Scientist: The target is TusB from Escherichia coli O157:H7, with this sequence: MLHTLHRSPWLTDFAALLRLLSEGDELLLLQDGVTAAVDGNRYLESLRNAPIKVYALNEDLIARGLTGQISNDIIPIDYTDFVRLTVKHSGQMAW

The starting design is an 86-residue minibinder: MEDVKKFLKFLKKKTGKPLTEKDLKKWRKFQKKVKKELEELERRAENPGLSEKERKKVKKELDEFARAFYQVYRLYVRLVMRREAQ

Predicted structure:
Amino acid sequence: MLHTLHRSPWLTDFAALLRLLSEGDELLLLQDGVTAAVDGNRYLESLRNAPIKVYALNEDLIARGLTGQISNDIIPIDYTDFVRLTVKHSGQMAW
Amino acid sequence: MEDVKKFLKFLKKKTGKPLTEKDLKKWRKFQKKVKKELEELERRAENPGLSEKERKKVKKELDEFARAFYQVYRLYVRLVMRREAQ
């Protein structure tokens, strides 16, 4: 399943998101959700322990001036990679 | 590209109305078409017989397609989240 985070993690039920993550799932940070990728925030540690890869749309990072502040554990992607992720999974859940 | 523009127009008509199960099925069909178009564009871009000019044109087409899809995707997710919040 592809999980997408569209809002800042403190505006979302992040505990519920973490509880629903399973092996083979992926998390994609979009729009304001890319703030979860900022190095040093408390939400990153929870994501590091999850059995999933975490991506962030680079253009959303650029728009917010965050590109230099992103954890090394987060994989920045372009629009083409974004499309690839959305069609890879049969199910999707937005946060 | 025409599929993406068409679906965007469809979603704009749904603004203010909840998405139905029929609409969600239309989204899944649309995603299958998006997958096919992505695969075709990537296959063309990887063709070793292309000139540099031809490859650049295909990569530009792929980028334009992906950006257009992102616009549709953002609207779709907003409508889905609104449906779940009702």
């Amino acid at each position: 399943m592809l999980h997408t985070l569209h809002r800042s993690p403190w505006l979302t039920d992040f505990a519920a998101l973490l509880r629903l993550l399973s092996e083979g799932d992926e998390l994609l940070l979009l729009q304001d959700g890319v703030t979860a990728a900022v190095d040093g925030n408390r939400y990153l540690e929870s994501l590091r322990n999850a059995p999933i890869k975490v991506y962030a749309l680079n253009e959303d990072l650029i728009a917010r001036g965050l590109t230099g502040q992103i954890s090394n554990d987060i994989i920045p992607i372009d629009y083409t990679d974004f499309v690839r992720l959305t069609v890879k999974h049969s199910g999707q859940m937005a946060w | 590209m025409e599929d993406v523009k068409k679906f965007l127009k469809f979603l704009k008509k749904k603004t203010g109305k909840p998405l139905t199960e029929k609409d969600l099925k239309k989204w899944r069909k649309f995603q299958k078409k998006v997958k096919k178009e992505l695969e075709e564009l990537e296959r063309r871009a990887e063709n070793p017989g292309l000139s540099e000019k031809e490859r650049k044109k295909v990569k530009k087409e792929l980028d334009e397609f992906a950006r257009a899809f992102y616009q549709v995707y953002r609207l779709y997710v907003r409508l889905v989240m609104r449906r779940e919040a009702q």

Where do they meet?

Colleague: Binder helices 2 and 3 lie against a target helix spanning Y79 to V87. Helix 3 also reaches the target's strand residues L30, L57, Q92 and A94, and its loop residue H6. All structures and outcomes here are computed predictions, untested by experiment.

Scientist: With that as the parent, what do A66M, R67Y and R74V do? In helix 3, A66 and R67 rest on target Y79, while R74 grazes target Q31.

Colleague: Computed binding goes down sharply. M66 spreads onto target T80 and V83, Y67 stays on Y79, and V74 meets Q31, but binder L38 and L62 lose target R84 and T80, respectively. Crowding at 66 is plausible, though the mutations' effects can't be separated.

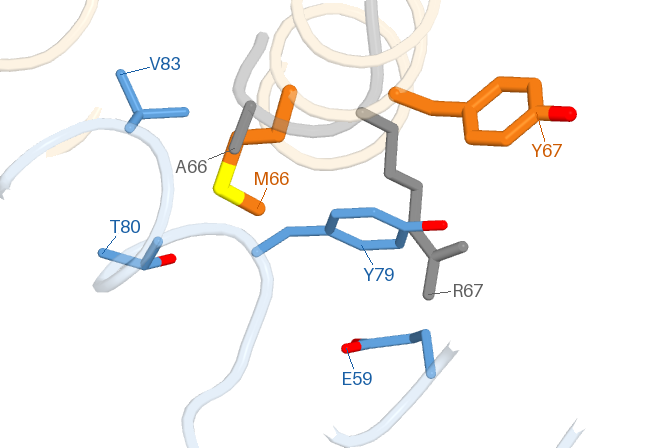
A66M and R67Y near target E59, Y79, T80 and V83, with old side chains gray, new ones orange and target residues blue. Only one of the repeated predictions is pictured each time, with dashes for its possible hydrogen bonds; a bond that most other predictions lack is treated as absent in the text.

Scientist: What about D3A, K33E and K57E, one in each helix? None of the old residues holds a contact with the target.

Colleague: Predicted affinity is essentially unchanged, and the parent stays. The replacements also stay clear of the target, which probably explains it, although binder R28 gains a hydrogen bond to the backbone of target S90.

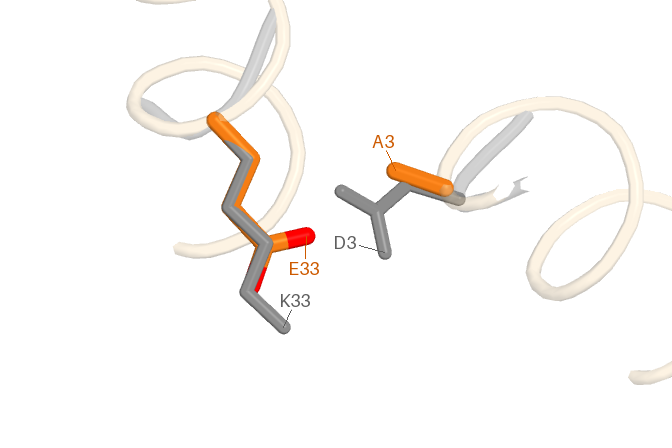
D3A and K33E, with no target residue close enough to draw.

Scientist: And A66W, Y73T and R74Q? A66 and R74 sit by target Y79 and Q31. Y73 lies against target L30, F82, T86 and Q92, hydrogen-bonding to the last.

Colleague: The modelled interface deteriorates severely. The binder can't be placed reliably, so its new contacts are unknown. Added bulk at 66 or the missing ring at 73 could each contribute.

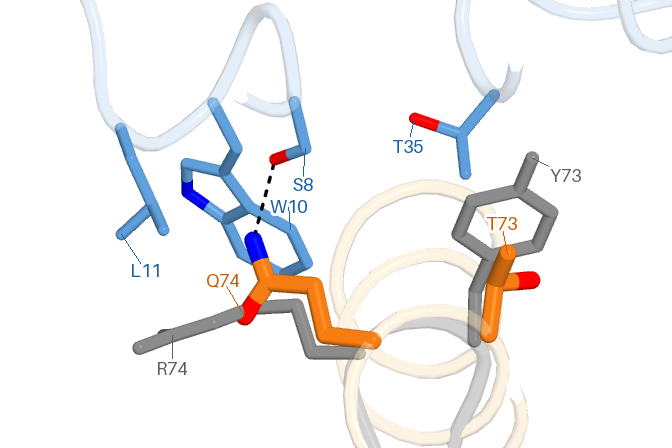
Y73T and R74Q, with the old binder laid onto the new pose, near target S8, W10, L11 and T35.

Scientist: How does M81I fare alone? That methionine, late in helix 3, touches target A94.

Colleague: Computed binding holds about level, so the mutation isn't kept. Isoleucine still touches A94, while binder Y73 adds target T4 and H6, and binder V77 adds A94. One hydrophobic side chain seems to substitute for another.

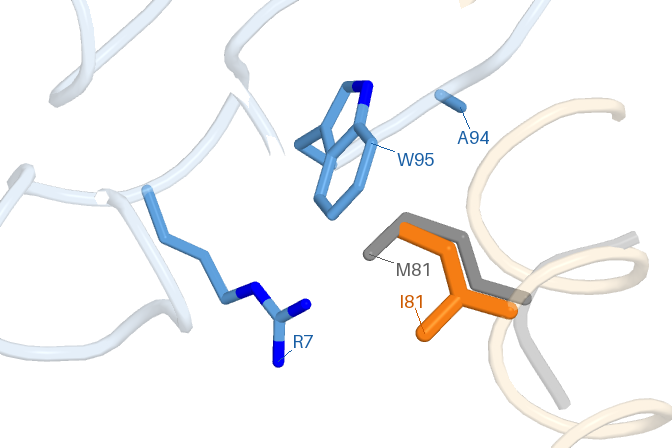
M81I beside target R7, A94 and W95.

Scientist: Suppose Y73E, V77T and M81V come together. Y73 sits among target L30, F82, T86 and Q92, V77 touches H6, and M81 touches A94.

Colleague: Predicted affinity is far lower. E73 keeps target F82 and the Q92 hydrogen bond but loses L30 and T86. T77 touches target H6 and A94, V81 keeps A94, and binder R83 comes near the similarly charged target R7. Putting a carboxylate in a partly hydrophobic site is a likely cost, though it isn't isolated here.

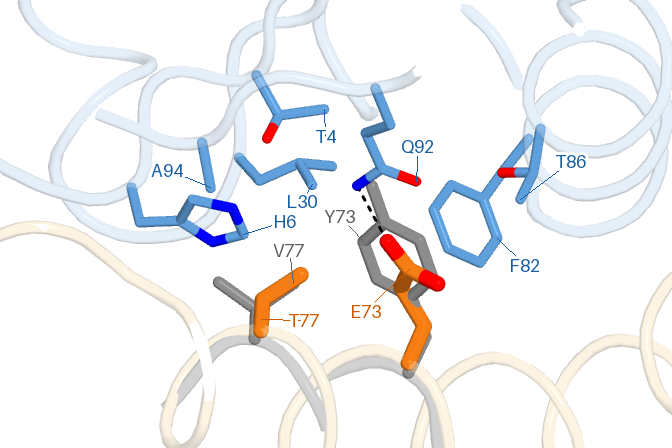
Y73E and V77T among target T4, H6, L30, F82, T86, Q92 and A94.

Scientist: In helix 2, L38 leans on target V83 and R84. What happens with L38F?

Colleague: The modelled interface improves slightly, and this variant becomes the parent. Phenylalanine keeps those neighbours and extends to target T80 and V87, so its broad ring probably covers the helix surface better. Nearby packing shifts too: binder F69 loses target V83, and binder Y73 trades target T86 for H6.

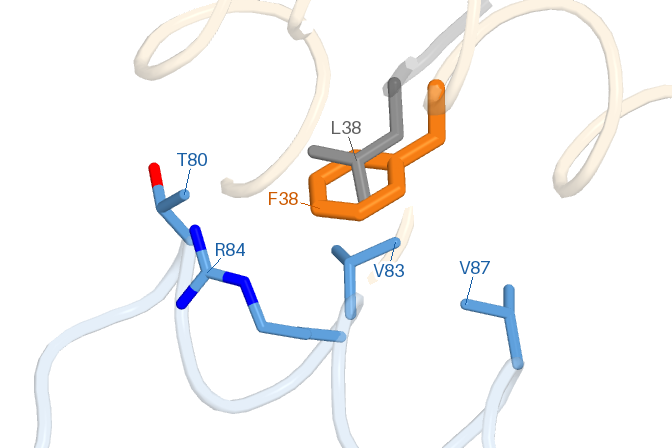
L38F against target T80, V83, R84 and V87.

Scientist: What does A66F do on that parent? The alanine lies against target Y79.

Colleague: Computed binding goes down steeply, with no dependable placement from which to read contacts. As a lone mutation, it suggests that the helices approach too closely here to fit a ring. That is consistent with the variants containing methionine or tryptophan at 66.

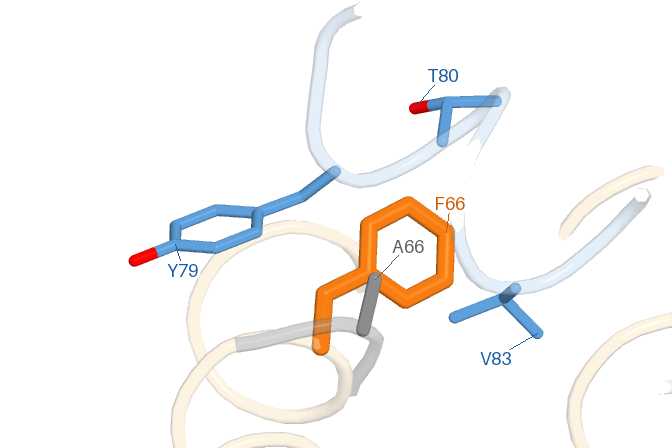
A66F near target Y79, T80 and V83.

Scientist: And K35I, where the helix 2 lysine touches target V87?

Colleague: Predicted affinity is lower. Isoleucine still meets V87, but binder F38 loses that residue and binder F69 loses target T86. Lysine's flexible hydrocarbon stem may share this surface more easily than a branched side chain does.

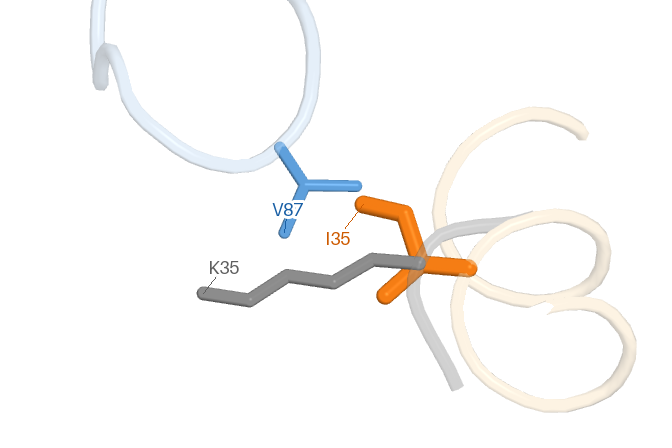
K35I beside target V87.

Scientist: Consider Q31Y, F69G and V77K. Q31 in helix 2 brushes target Q92, F69 rests on F82 and T86, and V77 currently touches H6 and A94.

Colleague: The modelled interface deteriorates greatly. Y31 meets target T86 and hydrogen-bonds to its backbone, but G69 has no lasting contact and K77 retains only target H6. Glycine removes an aromatic surface and tends to destabilize helices, while lysine is costly to bury. Either could matter.

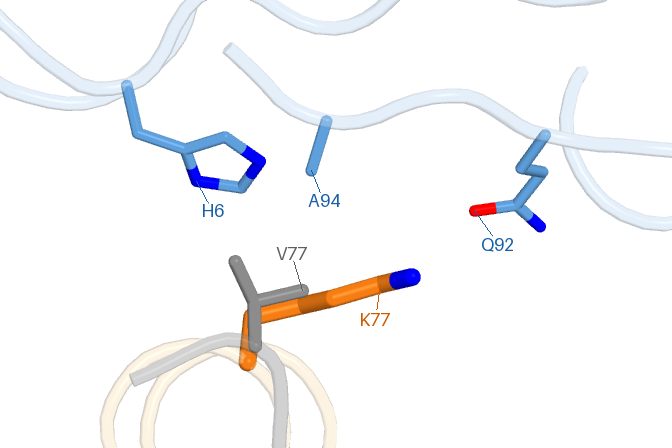
V77K near target H6, Q92 and A94.

Scientist: What if the only mutation is V77A, at that same spot by target H6 and A94?

Colleague: Computed binding goes up, and V77A joins L38F in the parent. Alanine keeps H6 and gives up A94, while binder Y73 gains target T4 and L30, and binder F69 regains target V83. The smaller side chain probably lets helix 3 seat its aromatic residues more snugly, and alanine also suits a helix better than valine.

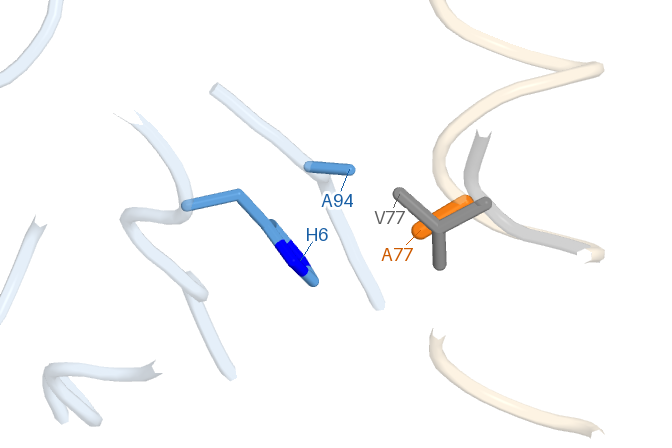
V77A beside target H6 and A94.

Scientist: With A77 now touching target H6, how does A77L compare?

Colleague: Predicted affinity is lower, so alanine stays. Leucine touches H6 too, but binder Y73 loses its packing against target H6 and Q92, and binder R74 loses target Q31. Since leucine is also comfortable in helices, size looks like the better explanation.

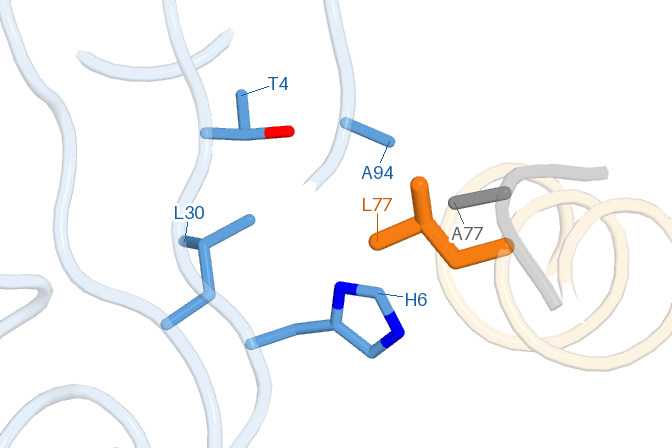
A77L among target T4, H6, L30 and A94.

Scientist: What about K13R, E40D and E52K? They lie in helices 1, 2 and 3, without persistent target contacts.

Colleague: Computed binding hardly moves, and the parent is retained. The new residues remain off the interface, the likely reason. Elsewhere, binder R67 gains a salt bridge to target E59, while binder F38 loses target V87.

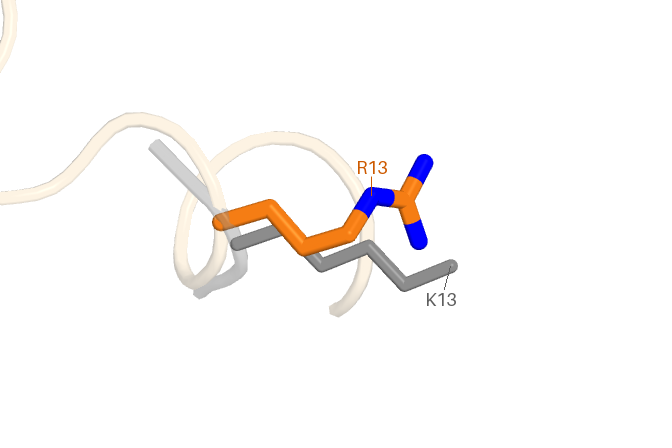
K13R, with no target residue near enough to show.

Scientist: Then take A45V, R74T and M81I. A45 in helix 2 has no regular target partner, R74 touches target Q31, and M81 now meets target H6, A94 and W95.

Colleague: Predicted affinity is slightly higher, and all three pass into the parent. V45 stays off the target, T74 and I81 keep their predecessors' partners, and binder Y70 loses target L30. These contacts don't explain the gain. M81I alone was neutral in an earlier parent, and no single mutation can be credited here.

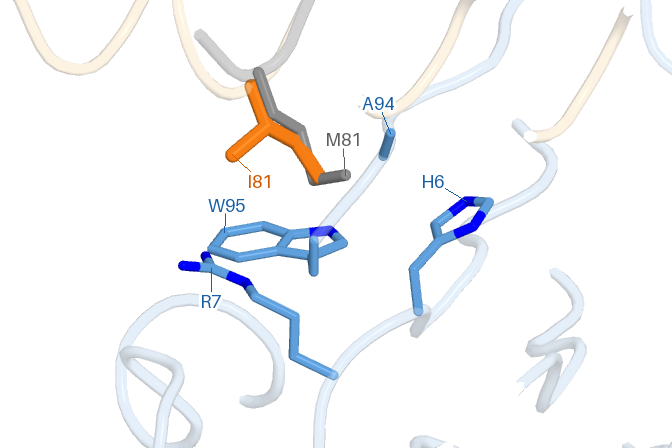
M81I beside target H6, R7, A94 and W95.

Scientist: Q71 is in helix 3 but doesn't engage the target. What does Q71K do?

Colleague: It leaves the modelled interface much as it was and isn't carried forward. Lysine finds no stable partner either, presumably because this position points away from the site.

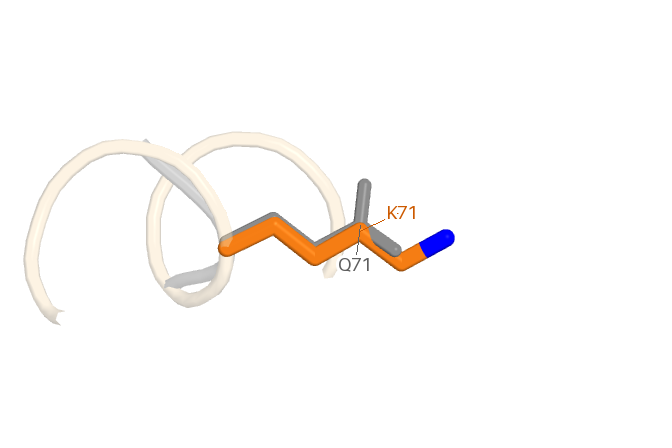
Q71K, with no target residue within drawing range.

Scientist: How about A66M, F69Q and I81W? A66 touches target Y79, F69 covers F82, V83 and T86, and I81 meets H6, A94 and W95.

Colleague: Computed binding goes down. M66 adds target T80 and V83, and W81 adds target R7. Q69 keeps V83 and hydrogen-bonds to T86, but loses F82. Meanwhile, binder F38 and L62 lose target T80, and binder R67 loses target Y79. Methionine may displace its neighbours, and a hydrogen bond may not repay the lost ring, but the causes are entangled.

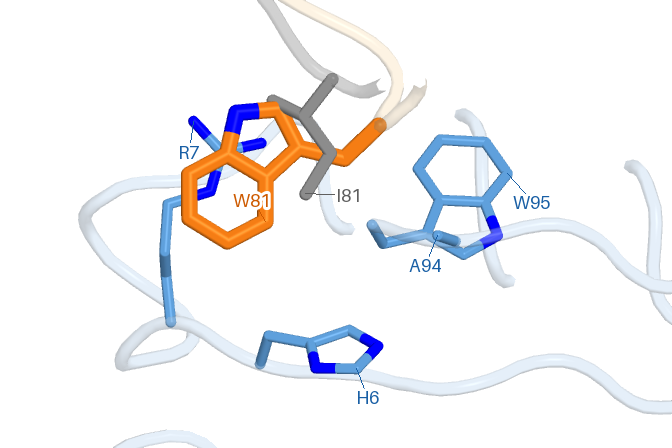
I81W beside target H6, R7, A94 and W95.

Scientist: And K5L, at a helix 1 lysine with no sustained target contact?

Colleague: There is no appreciable change in predicted affinity, so the parent stands. Leucine doesn't engage the target either, so its hydrophobic surface probably has nothing to offer the interface.

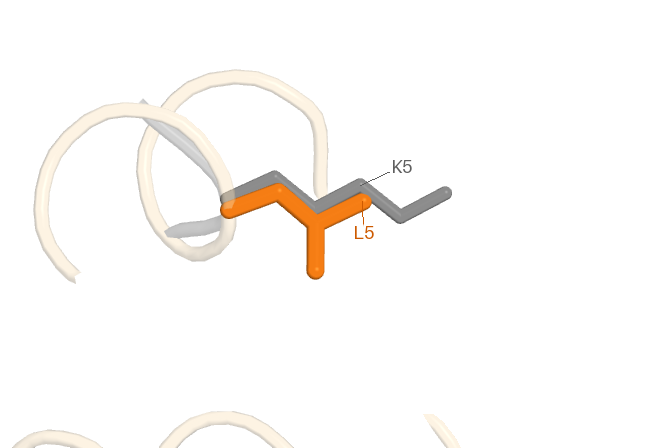
K5L, with no target residue close enough to appear.

Scientist: L62 in helix 3 rests against target T80. What comes of L62H?

Colleague: Computed binding stays about the same, and leucine is retained. Histidine keeps the T80 contact, and binder A66 now touches T80 too. Threonine has both a methyl and a hydroxyl group, which may let it accept either neighbour.

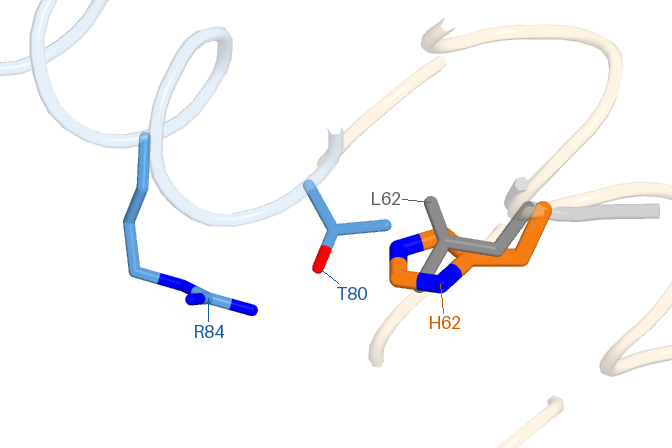
L62H near target T80 and R84.

Scientist: Which design comes out best overall?

Colleague: The one carrying L38F, A45V, R74T, V77A and M81I. Its predicted affinity is far higher than the starting design's, and its interface is modelled with confidence. Its sequence is: MEDVKKFLKFLKKKTGKPLTEKDLKKWRKFQKKVKKEFEELERRVENPGLSEKERKKVKKELDEFARAFYQVYTLYARLVIRREAQ

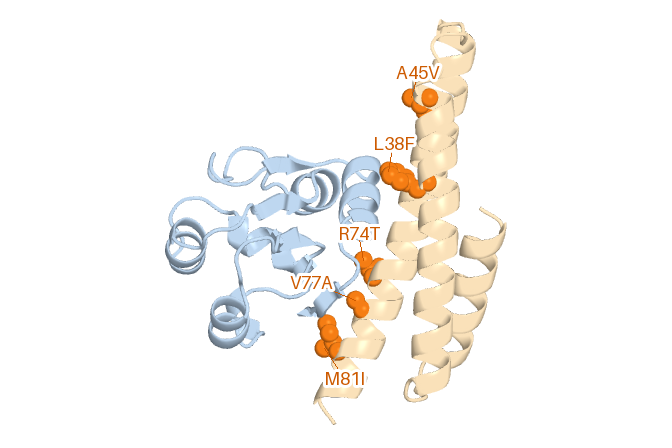
The whole final complex, with the target pale blue, the binder pale orange and side chains that differ from the start as orange spheres.

Scientist: So what does this target want from a binder?

Colleague: The predictions favor aromatic side chains interspersed with small ones. Binder F38 covers target T80, V83, R84 and V87, and F69 covers F82, V83 and T86. The binder's tyrosines combine packing with hydrogen bonds: Y70 lies on target L57, Y79 and F82 and bonds to D60, while Y73 lies among T4, H6, L30, F82 and T86 and bonds to Q92. The case for Y70 rests on contacts alone, and F69 and Y73 change only alongside other mutations. Alanine is favored at binder positions 66 and 77, facing target Y79 and H6.

Around that core, the favored design has a flexible K35 on target V87, a salt bridge from E42 to target R84, T74 on target Q31, and a hydrophobic I81 against target H6, A94 and W95. Position 62 accepts leucine or histidine, and mutations confined to positions off the interface matter little.

The predictions argue against bulk at 66 or 77, isoleucine at 35 and, less certainly, removing the rings at 69 and 73. A side chain that touches more of the target may still cost its neighbours their fit, so each mutation is best judged across the whole modelled interface.